Mutating a nanobody against a bacterial heavy-metal-associated domain

The target is a bacterial protein containing a heavy-metal-associated domain, and the binder is a 122-residue nanobody.

Target sequence: MDTTILVVEQLRDRPTADRLRRLLDGEPGVAGVVALEERGEIYVKHNPARTPYTRLLARLEGEGFRARVKL

Starting nanobody: EVQLQASGGGFVQPGGSLRLSCAASGAISDSADTGWFRQAPGKEREFVSAILPSFGGLHYYADSVKGRFTISRDNSKNTVYLQMNSLRAEDTATYYCAWGEWRGSGLEVDYWGQGTQVTVSS

Predicted complex (target, then binder):
């Protein structure tokens, strides 16, 4: 299991945080999600062999979000 | 078997502070997620705060308590704490500690503590 921190430009309020959480939690290799709208950050616990972080980014970009991984 | 002993509740005036603690007896992994829930009479039990070693030690809070409550953990004592400042009448509830694992969007609880009553009143 890896933890990936995604920085999402549009993440500024709880409704957006709830939408992002639902989108990522729906991915098969995602085990847990914590969204921090005050930081614009989402912490994702995932199996990289099933759902690598690049797939997480692609899912968000496909929904119109601008996201990057925080190192 | 793990048993959880919560303490530190009491009566306090609005604006006051309390510190809750919850000691675990038995073997609990340092990597287990832990947190606090509360339940007011006639209401559903609600999430308050968690420490999430499975997310790199992230401290996470419900919106209603952000900036007023601070969660902490002492692994050498298998104890989790909740420092509650700037207390309000709406914080009145029975507070429960929990040990488990964060899955999906919430803490899946393996062990519940007995509740400790917090009453905030003039």
């Amino acid at each position: 299991m890896d933890t990936t921190i995604l920085v999402v430009e549009q993440l500024r309020d709880r409704p957006t945080a709830d939408r992002l959480r639902r989108l990522l939690d729906g991915e098969p290799g995602v085990a847990g999600v914590v969204a921090l709208e005050e930081r614009g950050e989402i912490y994702v616990k995932h199996n990289p062999a099933r759902t690598p972080y690049t797939r997480l980014l692609a899912r968000l970009e496909g929904e119109g979000f601008r996201a990057r991984v925080k190192l | 078997e793990v048993q959880l002993q919560a303490s530190g509740g009491g009566f306090v005036q609005p604006g006051g502070s309390l510190r809750l603690s919850c000691a675990a007896s038995g073997a609990i992994s340092d990597s287990a997620d832990t947190g606090w829930f509360r339940q007011a009479p006639g209401k559903e039990r609600e999430f308050v705060s968690a420490i999430l070693p499975s997310f790199g030690g992230l401290h996470y809070y419900a919106d209603s308590v952000k900036g007023r409550f601070t969660i902490s953990r002492d692994n050498s004592k298998n104890t989790v704490y909740l420092q509650m400042n700037s207390l309000r009448a709406e914080d009145t509830a029975t507070y429960y500690c929990a040990w488990g694992e964060w899955r999906g969007s919430g803490l899946e609880v393996d062990y519940w503590g007995q509740g400790t009553q917090v009453t905030v009143s003039s």

The site centres on the target's strand residues A31 to L36, Y43 and K45, with T3 nearby and charged helical residues such as R14, R21, D25 and E38 around them. Numbering is sequential along each chain, not an antibody scheme. All structures and all effects of mutation here are computed, not measured. Each mutant is built on the baseline, the best design so far, and its mutations are kept only if it improves on it.

1. The binder changes F to S at position 55, L to I at 58, G to M at 104 and S to P at 105. In CDR2, F55 and L58 cover the target's V34 and Y43. In CDR3, G104 makes backbone hydrogen bonds with target A31 and V33, and S105 grazes R21. Carrying these mutations, the binder is predicted to be greatly impaired, with no reliable pose. Both loops change, so the cause is unresolved.

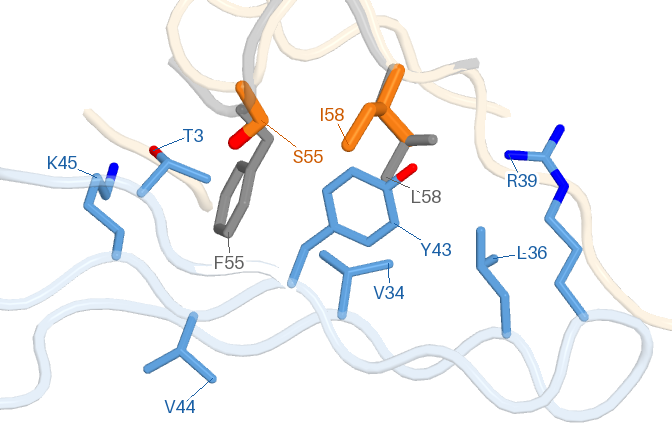
F to S at 55 and L to I at 58, overlaid on the earlier pose near target V34 and Y43, with old side chains gray, new ones orange and target residues blue. The close-ups each come from a single predicted structure, whose polar contacts are dashed; some don't hold up in repeat predictions, and the text doesn't count them.

2. S goes to Q at position 105, where the serine only brushes target R21 and V33. The model expects binding to rise. Q105 hydrogen-bonds to R21 and packs against R21 and D25, probably because the longer amide reaches this charged helix. The mutant becomes the baseline.

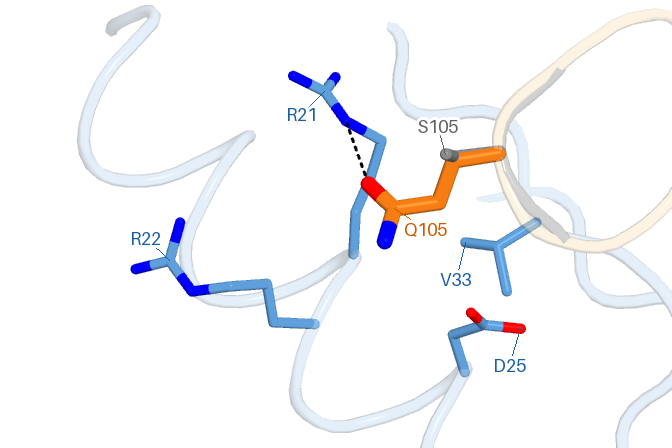
S to Q at 105, with target R21, R22, D25 and V33.

3. S goes to T at position 54 and F to I at 55. S54 hydrogen-bonds to target T3 and K45, while F55 lies across G32 to V34, Y43 and K45. Against the baseline, the mutant is predicted to bind tighter, and both mutations stay. T54 keeps only the K45 bond; I55 keeps its predecessor's contacts and adds V44. A branched aliphatic group may suit this surface, though neither mutation is isolated.

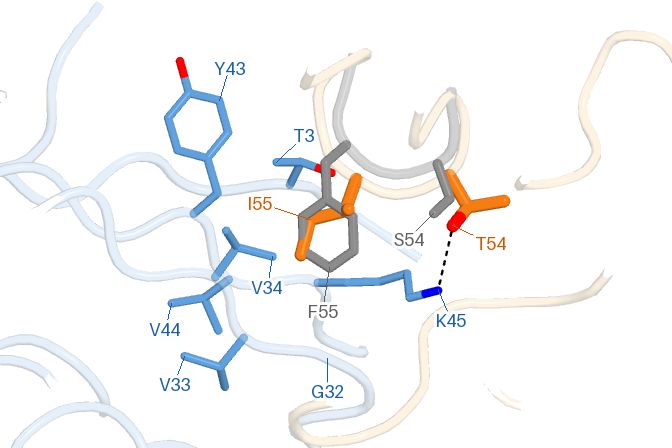
S to T at 54 and F to I at 55, with target V34, Y43, V44 and K45.

4. L goes to M at position 52, R to M at 103 and G to R at 104. L52 lightly touches target V34, R103 skims A31 and G32, and G104 pairs with that strand's backbone. The mutant is expected to engage far less tightly than the baseline, and finds no dependable pose. Crowding at 104 is one possible cause.

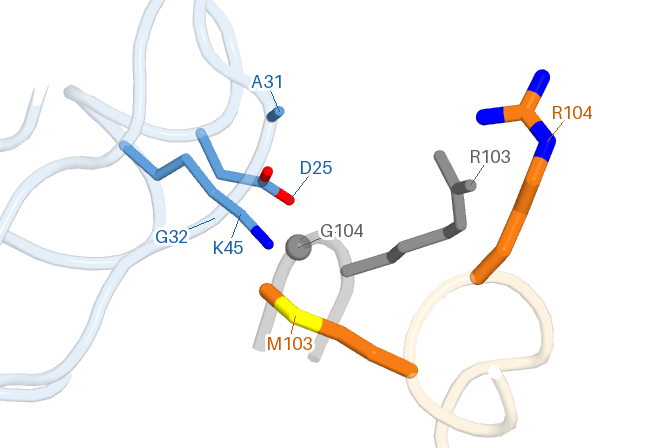
R to M at 103 and G to R at 104, overlaid on the earlier pose near target D25, A31 and G32.

5. G goes to W at position 104, the residue bonded to target A31 and V33. Predicted binding is greatly impaired. W104 packs on D25, but both backbone bonds vanish, along with the Q105 bond to target R21 and some I55 packing. The indole probably pushes the loop off the strand.

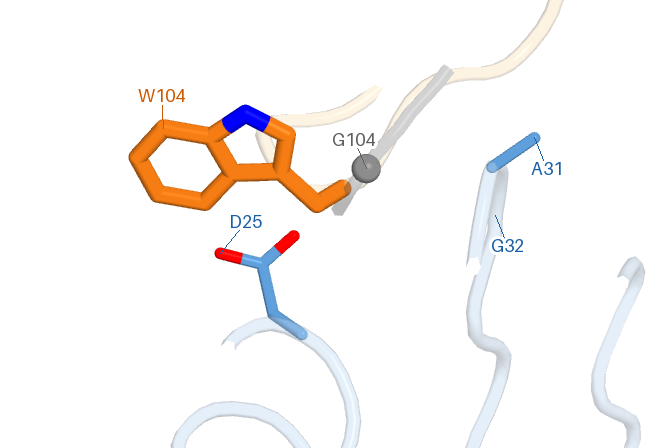
G to W at 104, with target D25, A31 and G32.

6. L goes to M at position 58, which rests on target V34, L36 and Y43. The model expects binding to fall. M58 touches the same residues, though binder I55 loses target V44. Branched leucine may fit this hydrophobic patch better than flexible methionine.

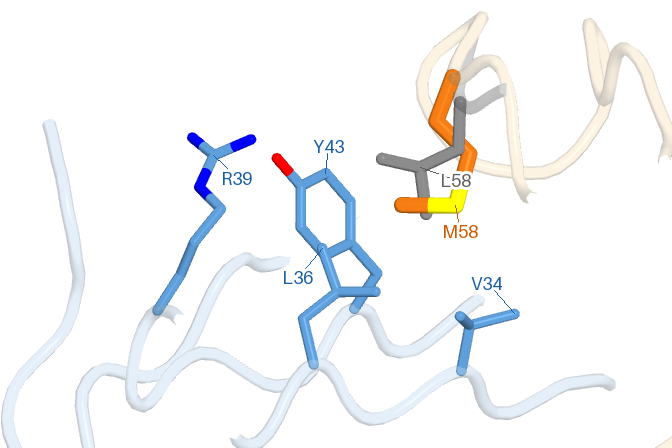
L to M at 58, with target V34, L36 and Y43.

7. T goes to G at position 54, W to F at 102 and G to T at 104. T54 bonds to target K45, W102 packs on V34 and hydrogen-bonds to V33 and K45, and G104 pairs with the strand. The mutant is predicted to bind far more weakly, without a trustworthy pose. Phenylalanine lacks the indole NH and glycine the hydroxyl, but the mutation at 104 could suffice.

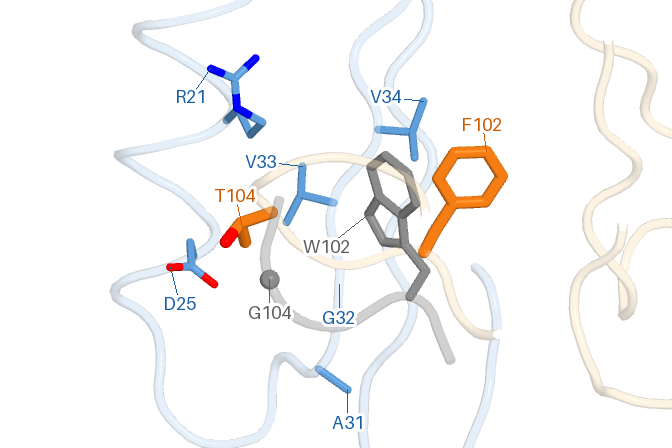
W to F at 102 and G to T at 104, with target A31, G32, V33 and V34.

8. G goes to N at position 104, against the backbone of target A31 and V33. Modelled engagement is much weaker than the baseline's. N104 keeps both bonds and adds packing on D25, while binder I55 loses target V44. The contacts hardly explain so large a drop; the loop may need a conformation that glycine adopts most easily.

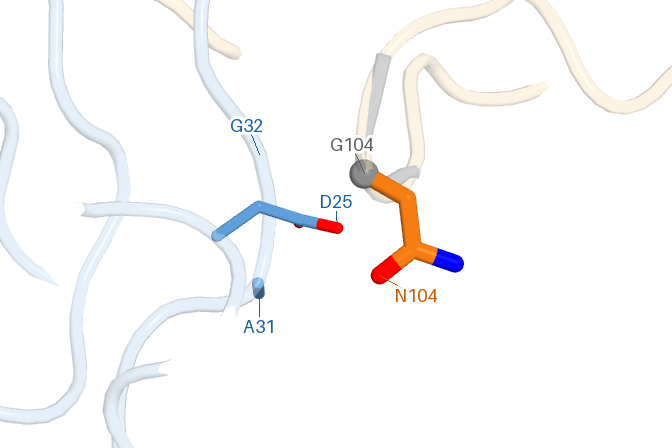
G to N at 104, with target D25, A31 and G32.

9. A goes to S at position 32, P to V at 53, I to V at 55 and R to L at 103. The first two have no steady target contact, I55 packs broadly on the strands, and R103 grazes target A31 and G32. Predicted binding is improved, and all four are kept. V55 packs only on Y43, L103 brushes A31 and K45, and S32 and V53 make no lasting contact. These contacts do not explain the gain.

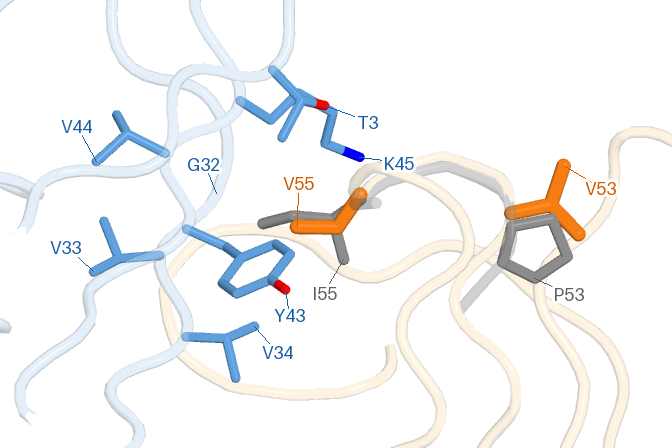
P to V at 53 and I to V at 55, with target V34, Y43 and K45.

10. L goes to I at position 52, G to L at 56 and L to S at 103. L52 and L103 touch the target lightly, and the G56 backbone bonds to target T3. The model expects binding to fall sharply and cannot place the binder confidently. A side chain at 56 might distort CDR2, but this is not tested alone.

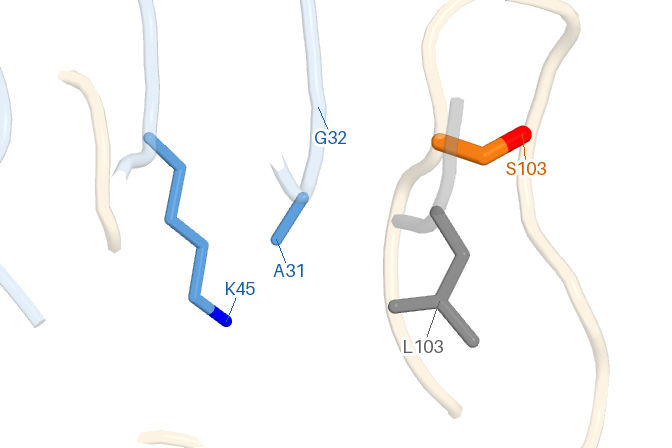
L to S at 103, with target A31, G32 and K45.

11. G goes to A at position 104, adding one methyl beside the bonds to target A31 and V33. The mutant is predicted to bind far more weakly than the baseline, with no reliable pose. Even the smallest addition is costly, suggesting a need for glycine's close approach or backbone freedom.

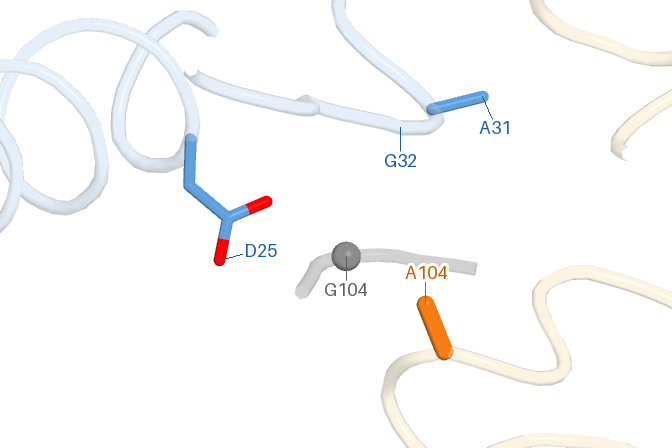
G to A at 104, overlaid on the earlier pose near target D25, A31 and G32.

12. T goes to V at position 54, V to I at 55, L to Q at 58 and E to R at 101. T54 and E101 hold target K45 by a hydrogen bond and a salt bridge, while V55 and L58 pack on Y43. Expected engagement is much weaker, and the pose is uncertain. Plausibly, K45 loses two partners and faces a like charge, while glutamine suits the hydrophobic patch poorly.

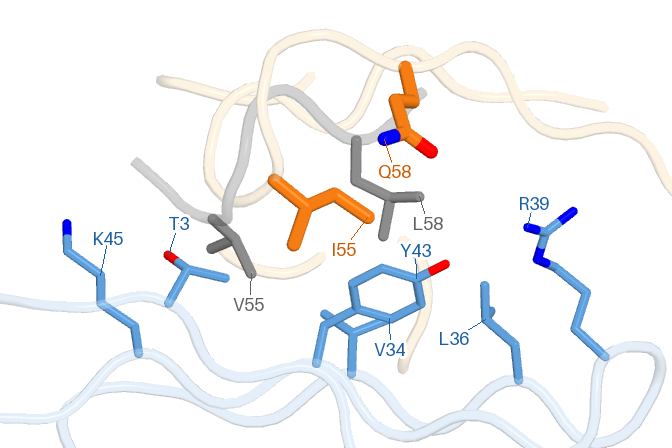
V to I at 55 and L to Q at 58, with target V34, L36 and Y43.

13. T goes to S at position 54 and Q to N at 105, residues that contact target K45 and R21 respectively. Predicted binding is greatly impaired, with no settled pose. Earlier baselines tolerate S54, so suspicion falls on N105, although the pair is not separated and shortening alone hardly explains such a loss.

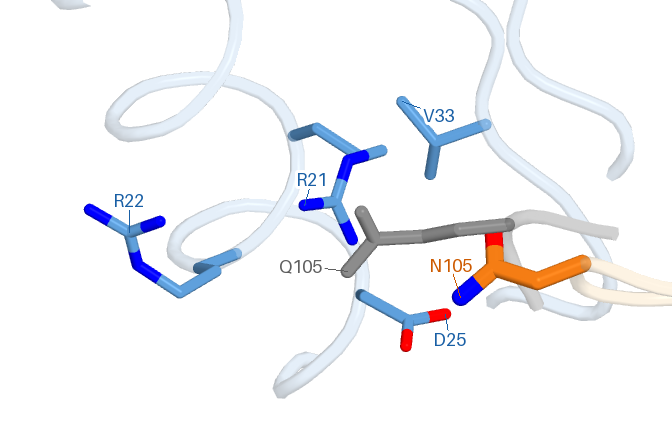
Q to N at 105, with target R21, R22 and D25.

14. G goes to R at positions 56 and 104, whose backbones bond to target T3 and to A31 and V33 respectively. The model expects a steep fall in binding and offers no dependable pose. The loss fits the earlier results at 104, leaving the effect at 56 unknown.

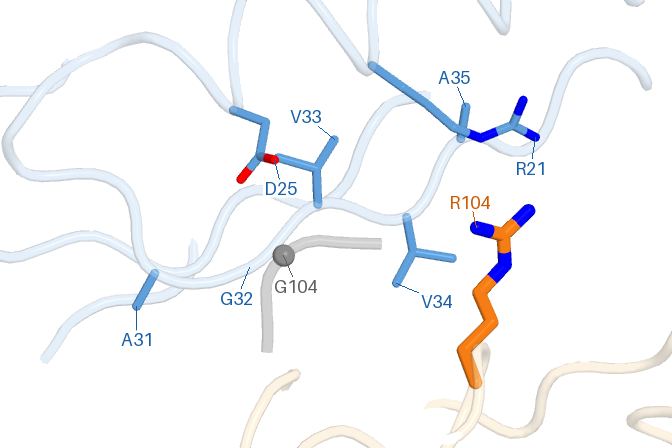
G to R at 104, overlaid on the earlier pose near target R21, D25, A31 and V33.

15. E goes to Y at position 101, the salt-bridge partner of target K45, and G to P at the strand-pairing position 104. The mutant is predicted to bind far more weakly and cannot be placed reliably. Tyrosine lacks the charge and proline the backbone NH, so either could contribute.

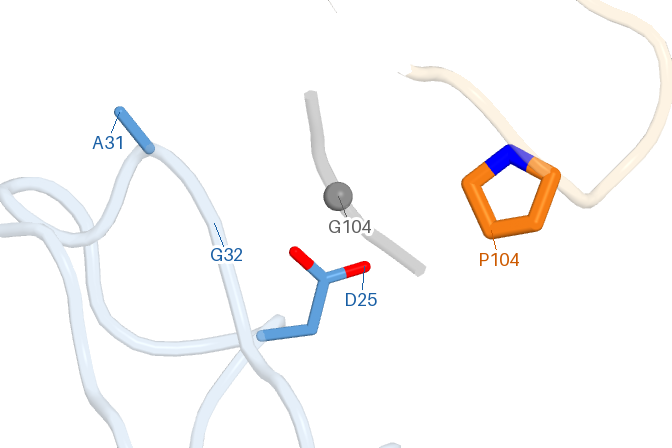
G to P at 104, overlaid on the earlier pose near target D25, A31 and G32.

16. T goes to Y at position 54, L to M at 58 and G to H at 104. The old residues contact target K45, the patch around L36, and the A31 and V33 backbone respectively. Modelled engagement is far below the baseline's, with no convincing pose. M58 and other replacements of G104 are unfavorable alone, so Y54 cannot be judged.

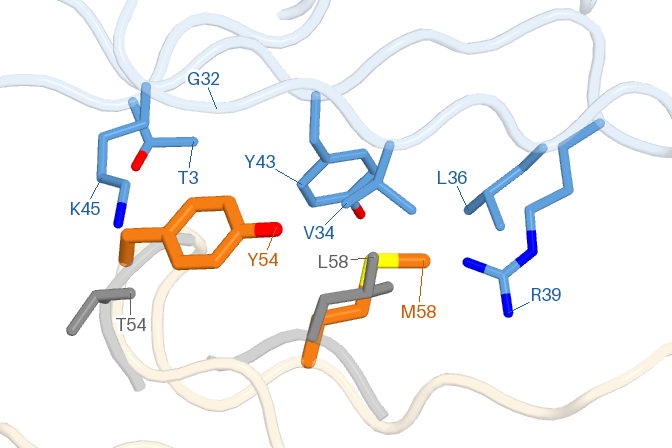
T to Y at 54 and L to M at 58, overlaid on the earlier pose near target V34, L36, Y43 and K45.

17. I goes to T at position 28 and T to M at 34, both in CDR1, and G to N at 106 in CDR3. None steadily touches the target. Predicted binding is improved, and the mutations are kept. The new residues make no steady contact either, so any benefit is presumably indirect, perhaps through loop shape.

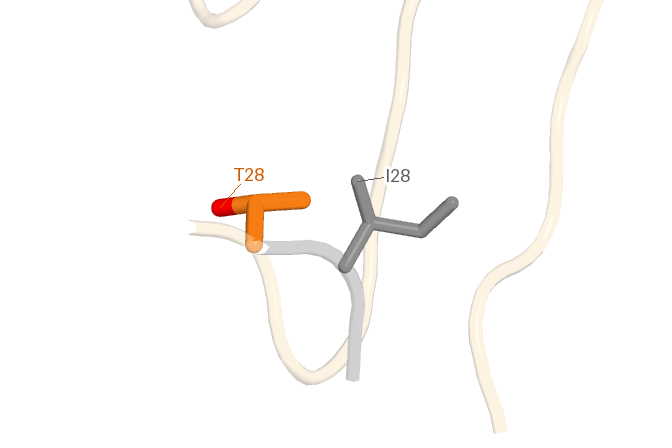
I to T at 28, with no target residue close enough to draw.

Mutant 17 is the best design overall, with a confidently modelled interface and predicted binding far better than the start.

Final nanobody: EVQLQASGGGFVQPGGSLRLSCAASGATSDSSDMGWFRQAPGKEREFVSAILVTVGGLHYYADSVKGRFTISRDNSKNTVYLQMNSLRAEDTATYYCAWGEWLGQNLEVDYWGQGTQVTVSS

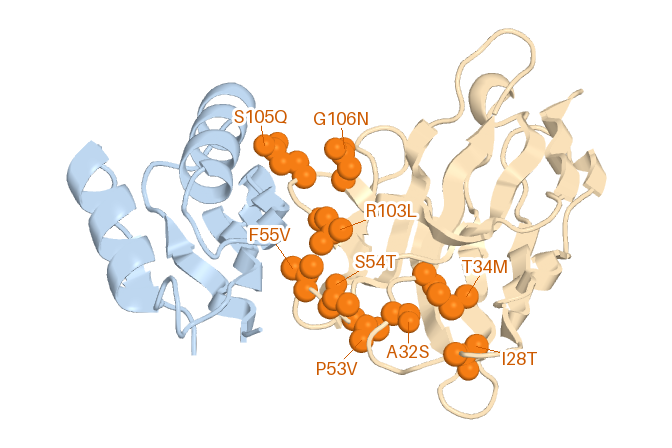
The final complex, target pale blue and binder pale orange, with side chains that differ from the start as orange spheres.

Above all, the predictions favor glycine at binder position 104, pairing with the backbone of target A31 and V33, with W102 alongside. They favor hydrophobic cover for target V34, L36 and Y43, supplied by a small aliphatic residue at 55, leucine at 58 and framework Y60. At the polar rim, the favored design offers T54 and E101 to target K45, Q105 to R21 and the G56 backbone to T3, while framework D63 and K66, never mutated, form salt bridges with target R14 and E38.

The predictions argue against any side chain at 104 and against methionine at 58. Replacing G56, E101 or W102, or placing asparagine at 105, also looks risky, though these are only tried alongside other mutations.